Nanobody variants against ribosomal silencing factor RsfS

A tryptophan on a beta strand marked the site on the target, ribosomal silencing factor RsfS from Bacillota. Hydrophobic and charged side chains from strands, helices and loops lay around it.

Target sequence: MDAGRVAQLAAQAVLEKKGIDPVILDLQGITLIADYFVIASGTSTVQVQAIAGRVEEILDAAGVELLHREGLEAARWVLLDYGAVVVHIFLEEERRFYDLERLWGDARRVAIESP

Starting nanobody (VHH): QVQLVETGGGLVQPGGSLRLSCTASGFSFSLMFMNWVRQAPGKGLEWLSGIFAPNGRTYYADSVKGRFTISRDNAKNTLYLQMNSLQPDDTAVYFCAKPNYPGIDPDETNRPIGYWGQGTQVTVSS

The predicted pose of the binder on its target:
């Protein structure tokens, strides 16, 4: 599946669980770490876990393999590594602290498509 | 599967230097906060240093600040610890460590340690 479509599916999964301010960053030509980051937040650790779980459900149903998952237990920062797409689900305060969006501020923001 | 393999330990004289390496596989090394810890004989684990992947920011315990330098090479999935001005109380098994989450804990004593390798022995004696 195309990496841009994977990023869109992940962002839509975030919105289904009322995730806050999902953004898609296009990292192509900026770093080799990934093609896209999907970044969002939740208001509680329970919501962060629910968002991460929904992303996994939708991408698994689409045949997209999760390579690595980090941080699900504490749910302050959950990282879902799909290779070309990396999904970051934060508590709101953690998102502001790490500020990946500023770190990758040169990345093009990709509009999230409506279903 | 997470694998961490430490190398570069050995016997050195006081005041000497060593460079430790840790090769990593089975996880998103280039995205993770990585750490060095050590365990002296009969002691608990002591956190020494960490490096945050996205910005390369480094953190050090007071006991090693100014003497040890952490670095990483994401292309080689390798973490390094340059150790200078070694003293006998630096004698320990040294481990690289991967946390259970990608972030950092600003309180040095509460660094989460999820996985570590078999370690490499460093012995500092005359």
């Amino acid at each position: 599946m195309d990496a841009g479509r994977v990023a869109q599916l992940a962002a839509q999964a975030v919105l289904e669980k009322k995730g806050i301010d999902p953004v898609i960053l296009d990292l192509q030509g900026i770093t080799l770490i990934a093609d896209y980051f999907v970044i969002a937040s939740g208001t509680s650790t329970v919501q962060v876990q629910a968002i991460a779980g929904r992303v996994e459900e939708i991408l698994d149903a689409a045949g997209v393999e999760l390579l690595h998952r980090e941080g699900l237990e504490a749910a302050r920062w959950v990282l879902l590594d799909y290779g070309a797409v990396v999904v970051h689900i934060f508590l709101e305060e953690e998102r502001r602290f790490y500020d990946l969006e500023r770190l990758w501020g040169d990345a093009r923001r990709v509009a999230i498509e409506s279903p | 599967q997470v694998q961490l393999v430490e190398t570069g330990g050995g016997l050195v004289q006081p005041g000497g230097s060593l460079r430790l390496s840790c090769t990593a596989s089975g996880f998103s090394f280039s995205l993770m906060f990585m750490n060095w810890v050590r365990q002296a004989p009969g002691k608990g684990l002591e956190w020494l240093s960490g490096i945050f992947a996205p910005n390369g920011r480094t953190y050090y315990a007071d006991s090693v600040k100014g003497r040890f330098t952490i670095s990483r090479d994401n292309a080689k999935n390798t973490l390094y610890l340059q150790m200078n001005s070694l003293q006998p109380d630096d004698t320990a098994v040294y481990f690289c460590a991967k946390p259970n989450y990608p972030g950092i804990d600003p309180d040095e004593t509460n660094r989460p340690i999820g996985y570590w390798g078999q370690g490499t022995q460093v012995t500092v004696s005359s």

All structures and binding effects were computed, and none was measured. Numbering ran sequentially along each chain, without an antibody scheme. Each design was made from, and compared with, the best one so far, called the incumbent.

Design 1. Per the model, P54Y in CDR2 greatly enhanced recognition of the target. Binder Pro54 had rested against the target's helical Leu100 and Leu103. Tyrosine kept Leu100, gave up Leu103 and reached the strand residues Phe37, Trp77 and His88. Filling this aromatic patch apparently outweighed losses in CDR1, where Gly26 dropped its backbone hydrogen bond to target His68, and Leu31 left target Ile33 and Phe37 while gaining Asp81. This design became the incumbent.

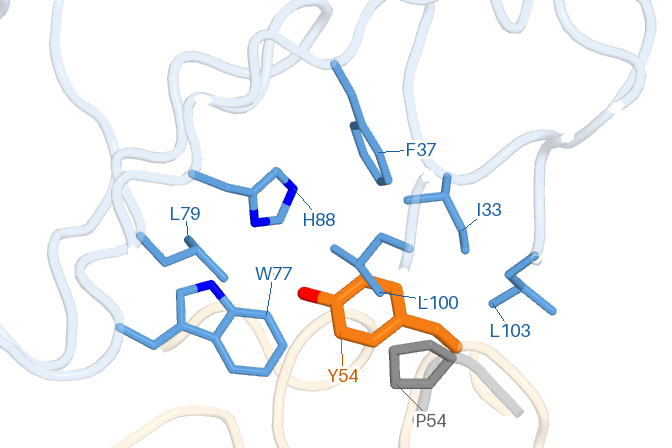
P54Y, with the old side chain gray, the new one orange and target residues blue, including Phe37, Trp77, His88 and Leu100. Only one of the repeated predictions is pictured each time, with dashes for its possible hydrogen bonds; the text goes by what most predictions agree on, which may be fewer bonds.

Design 2. F33A in CDR1 and I104L in CDR3 left the nanobody a stronger predicted binder. Neither side chain at position 33 had a steady target contact, and Leu104 retained isoleucine's backbone hydrogen bond to target Tyr98. Binder Tyr54 gained contact with target Leu103, but neither edit could be credited individually. Both were carried forward.

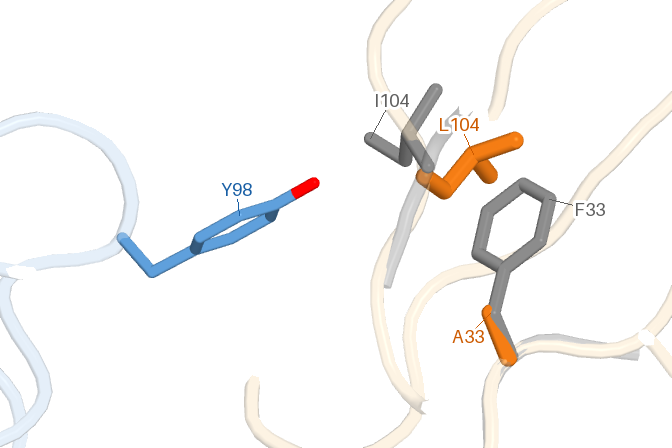
I104L and F33A, shown with target Tyr98.

Design 3. With F52V in CDR2 and N100L in CDR3, the modelled association deteriorated sharply. Binder Phe52 had lain against target Trp77 and Tyr98, whereas valine held neither, and binder Tyr101 also lost Trp77. Position 100 only grazed target Gly71 before and after. Removing the aromatic ring seemed the likelier cause, although the edits were not separated.

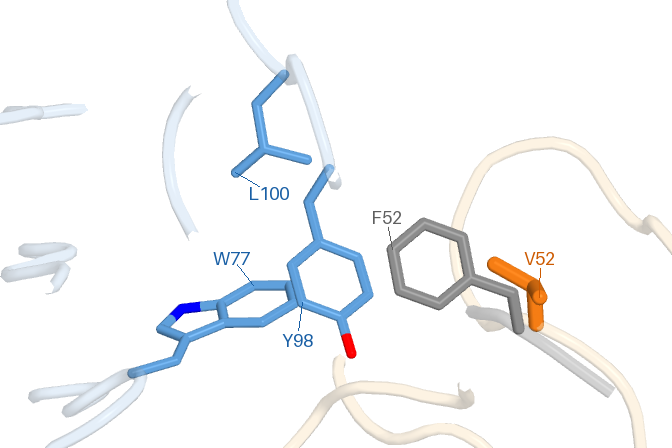
F52V beside target Trp77, Tyr98 and Leu100.

Design 4. For F52Y in CDR2 with K98N in CDR3, predicted binding fell far below the incumbent's. Binder Phe52 had contacted target Trp77 and Tyr98, and binder Lys98 had formed a salt bridge with target Glu70. The variant could not be placed reliably, so the added hydroxyl, the missing charge or both could have been responsible.

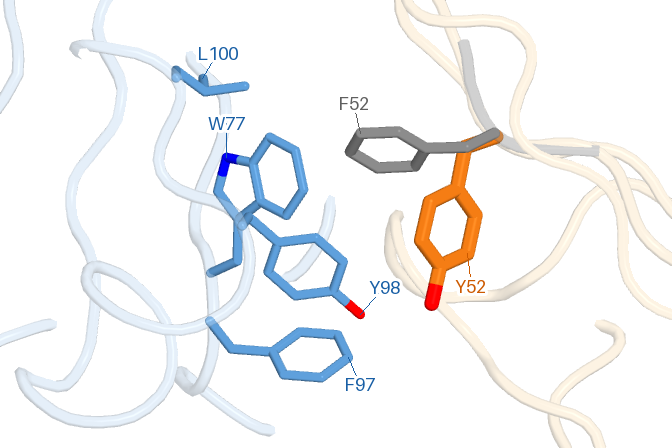
F52Y laid onto the earlier design's pose, with target Trp77, Phe97, Tyr98 and Leu100.

Design 5. Per the model, K98H severely impaired recognition. No dependable pose emerged. Histidine, shorter than lysine and mostly uncharged at neutral pH, probably could not maintain the salt bridge to target Glu70.

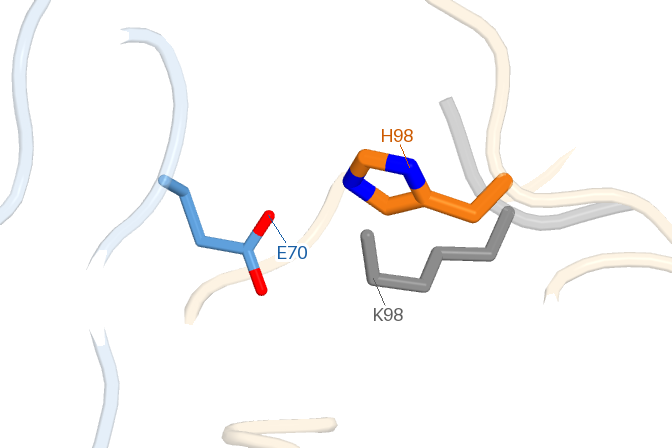
K98H overlaid on the earlier design's pose, near target Glu70.

Design 6. G103F in CDR3 left the nanobody a much weaker predicted binder. Glycine had only brushed target Trp77 and Tyr98, and phenylalanine packed against both. However, binder Tyr101 lost its contact with target Arg76 and its hydrogen bond to target Tyr98. The new ring may have displaced this neighbour, or the loop may have needed glycine's backbone freedom.

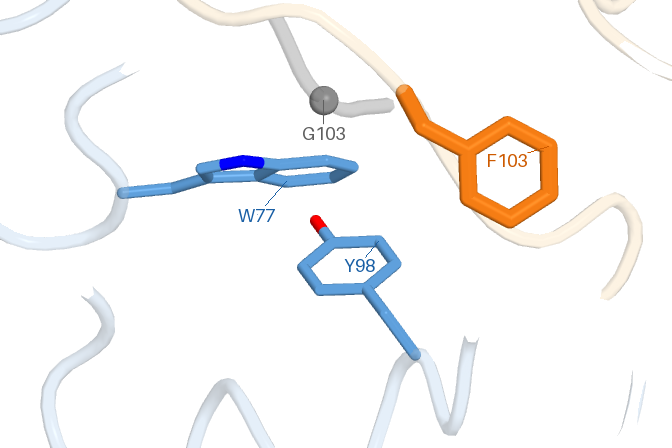
G103F beside target Trp77 and Tyr98.

Design 7. With F27H in CDR1 and P102Y in CDR3, the computed association deteriorated greatly. Binder Phe27 had lightly touched target His68 and Glu70, while binder Pro102 had sat against target Glu70, Trp77 and Leu79. Replacing that compact, rigid residue with a bulky one was a plausible cause, but the variant's placement was too uncertain to tell.

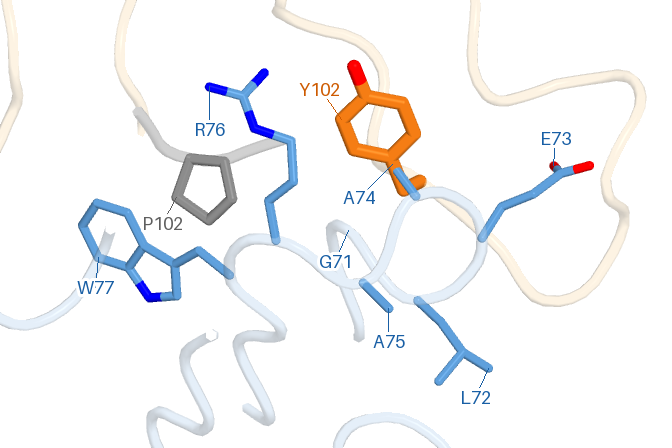
P102Y laid onto the earlier design's pose, alongside target Gly71 through Trp77.

Design 8. For F27Q and L31I, both in CDR1, predicted binding dropped steeply relative to the incumbent. Binder Phe27 had been peripheral, whereas binder Leu31 had fitted against target Leu79, Asp81 and Val86. Isoleucine's branching near the backbone might have suited this strand surface poorly, though no trustworthy pose was available to implicate either edit.

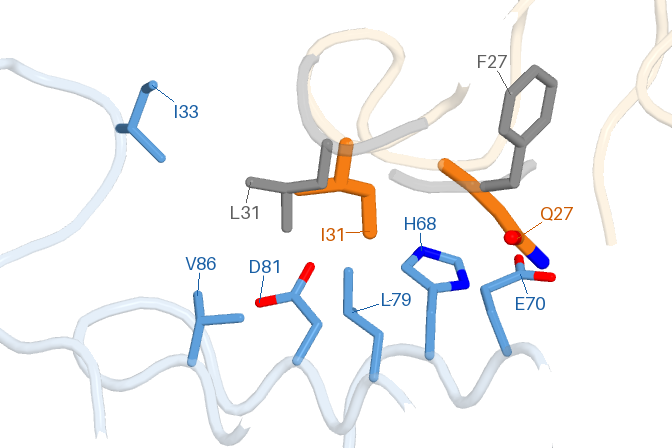
L31I and F27Q on the earlier design's pose, with target residues including His68, Leu79, Asp81 and Val86.

Design 9. Per the model, R57N in CDR2 and P112D in CDR3 enhanced recognition. Neither position engaged the target steadily before or after, and binder Tyr54 lost its contact with target Leu103, so the contacts did not explain the gain. Both edits entered the incumbent.

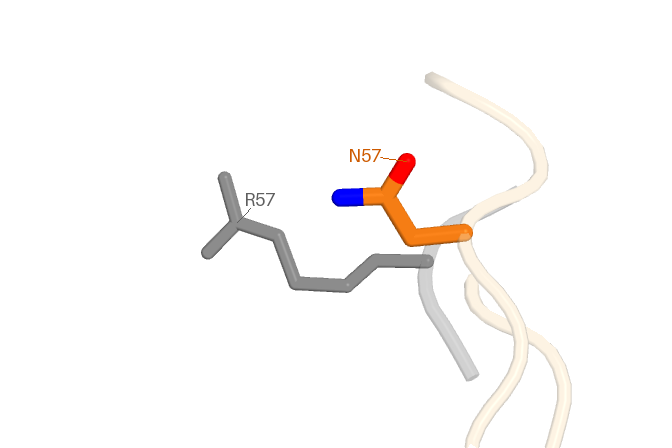
R57N, with no target residue close enough to be drawn.

Design 10. L31F in CDR1 and P102K in CDR3 left the nanobody a far weaker predicted binder, without a reliable pose. Binder Leu31 had met target Leu79, Asp81 and Val86, and binder Pro102 had covered target Trp77 and Leu79. Phenylalanine may have crowded the first patch, or lysine may have brought an unwelcome charge to the second.

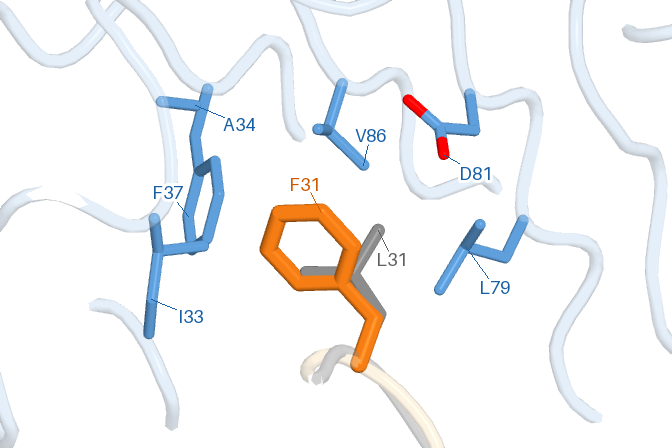
L31F overlaid on the earlier design's pose, with target residues including Phe37, Leu79, Asp81 and Val86.

Design 11. With Y101F in CDR3, the modelled association seemed to hold. Phenylalanine preserved the ring's packing against target Arg76, Trp77 and Tyr98 but lost the hydrogen bond to Tyr98, suggesting that the hydroxyl contributed little. The incumbent kept Tyr101.

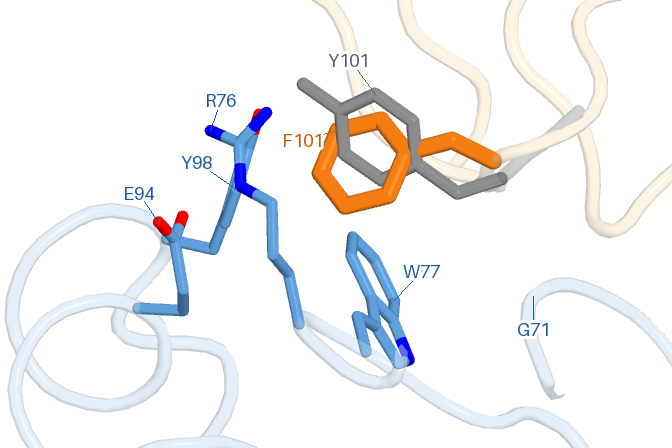
Y101F among target Gly71, Arg76, Trp77, Glu94 and Tyr98.

Design 12. For D105E in CDR3, predicted binding deteriorated relative to the incumbent. Aspartate had scarcely reached target Tyr98. The longer glutamate formed a salt bridge with target Arg76, while binder Glu108 lost its own bridge to that residue. The two carboxylates apparently competed for one partner, and the edit was dropped.

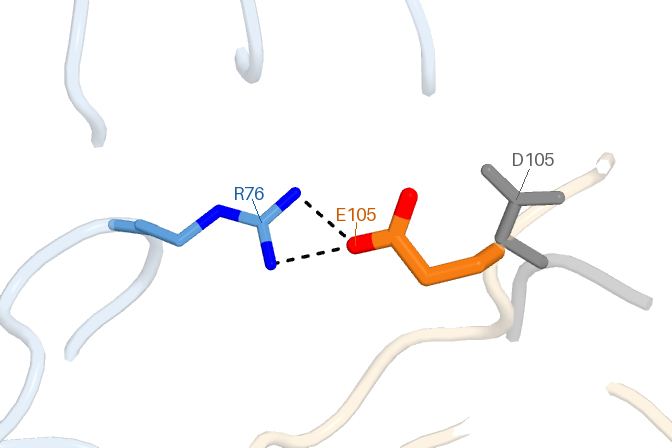
D105E beside target Arg76.

Design 13. Per the model, S28G and L31P in CDR1 greatly impaired recognition. Binder Ser28 had packed against and hydrogen-bonded to target Asp81, which binder Leu31 also touched. Glycine removed the hydroxyl, while proline shortened the hydrophobic reach and constrained the backbone. Either could have contributed, and no credible pose remained to distinguish them.

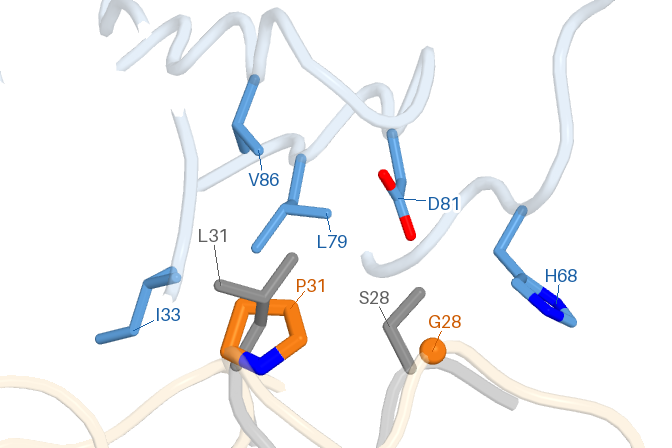
L31P and S28G with target Ile33, His68, Leu79, Asp81 and Val86.

Design 14. M32V in CDR1 and P102M in CDR3 left the nanobody a much weaker predicted binder, with its placement unresolved. Binder Met32 had leaned on target Glu70, and binder Pro102 on target Trp77 and Leu79. Both replacements were hydrophobic, so lost reach at position 32 or lost rigidity at 102 might have mattered.

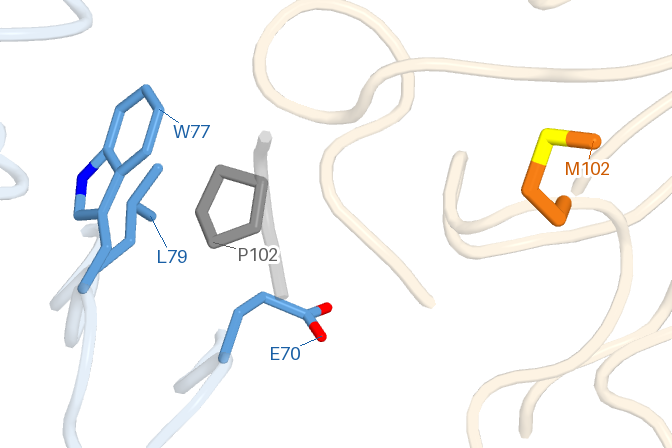
P102M laid onto the earlier design's pose, with target Glu70, Trp77 and Leu79.

Design 15. With K98N alone, the computed association deteriorated sharply, and no reliable pose was found. Short, neutral asparagine could not replace lysine's salt bridge to target Glu70, the likely reason for the decline. This edit could therefore have accounted for the result of design 4, leaving the effect of F52Y unknown.

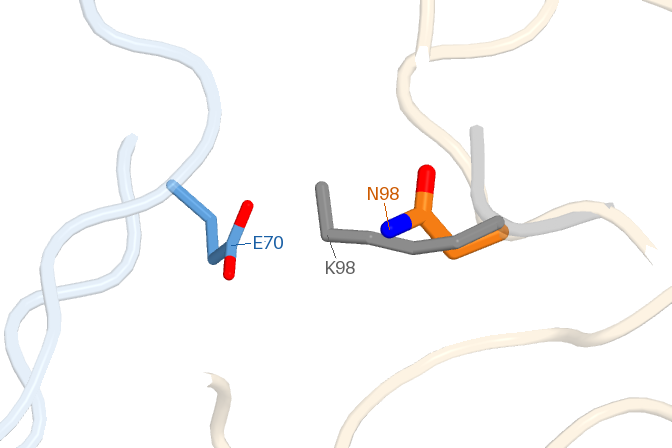
K98N on the earlier design's pose, near target Glu70.

Design 9 was the best overall, carrying F33A, P54Y, R57N, I104L and P112D. It was predicted to bind far better than the start, with a confidently modelled interface.

Final sequence: QVQLVETGGGLVQPGGSLRLSCTASGFSFSLMAMNWVRQAPGKGLEWLSGIFAYNGNTYYADSVKGRFTISRDNAKNTLYLQMNSLQPDDTAVYFCAKPNYPGLDPDETNRDIGYWGQGTQVTVSS

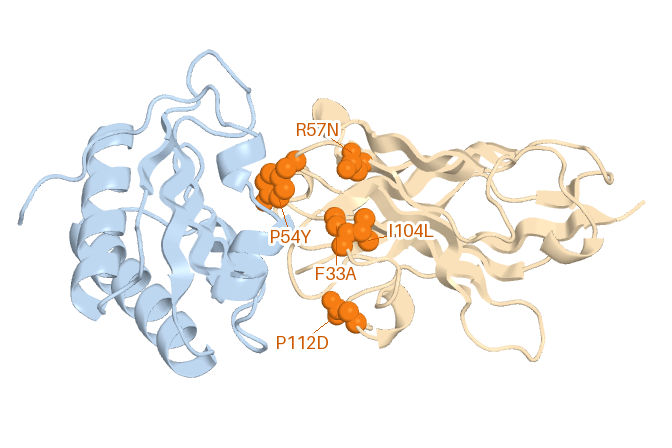
The whole final complex, with the target pale blue, the binder pale orange and side chains differing from the start as orange spheres.

The predictions favored aromatic binder residues around target Trp77. Tyrosine at binder position 54 had the clearest support, and in the final complex it also reached target Phe37, His88, Leu100 and Trp104. Binder Phe52 and either tyrosine or phenylalanine at 101 spanned target Trp77 and Tyr98. The favored charge pairs joined binder Lys98 to target Glu70 and binder Glu108 to target Arg76. Along the target's strands, the best binder kept a small hydrogen-bonding Ser28, hydrophobic Leu31 and Met32, and a compact Pro102, although these, like Phe52, were tested only in paired edits.

On the binder, the predictions argued against removing the positive charge at 98, placing a bulky ring at 103 or lengthening the acid at 105, and every design that replaced Leu31, Phe52 or Pro102 fared much worse. Added CDR3 contacts were disfavored when they came at the expense of those the loop already made with target Arg76 and Tyr98.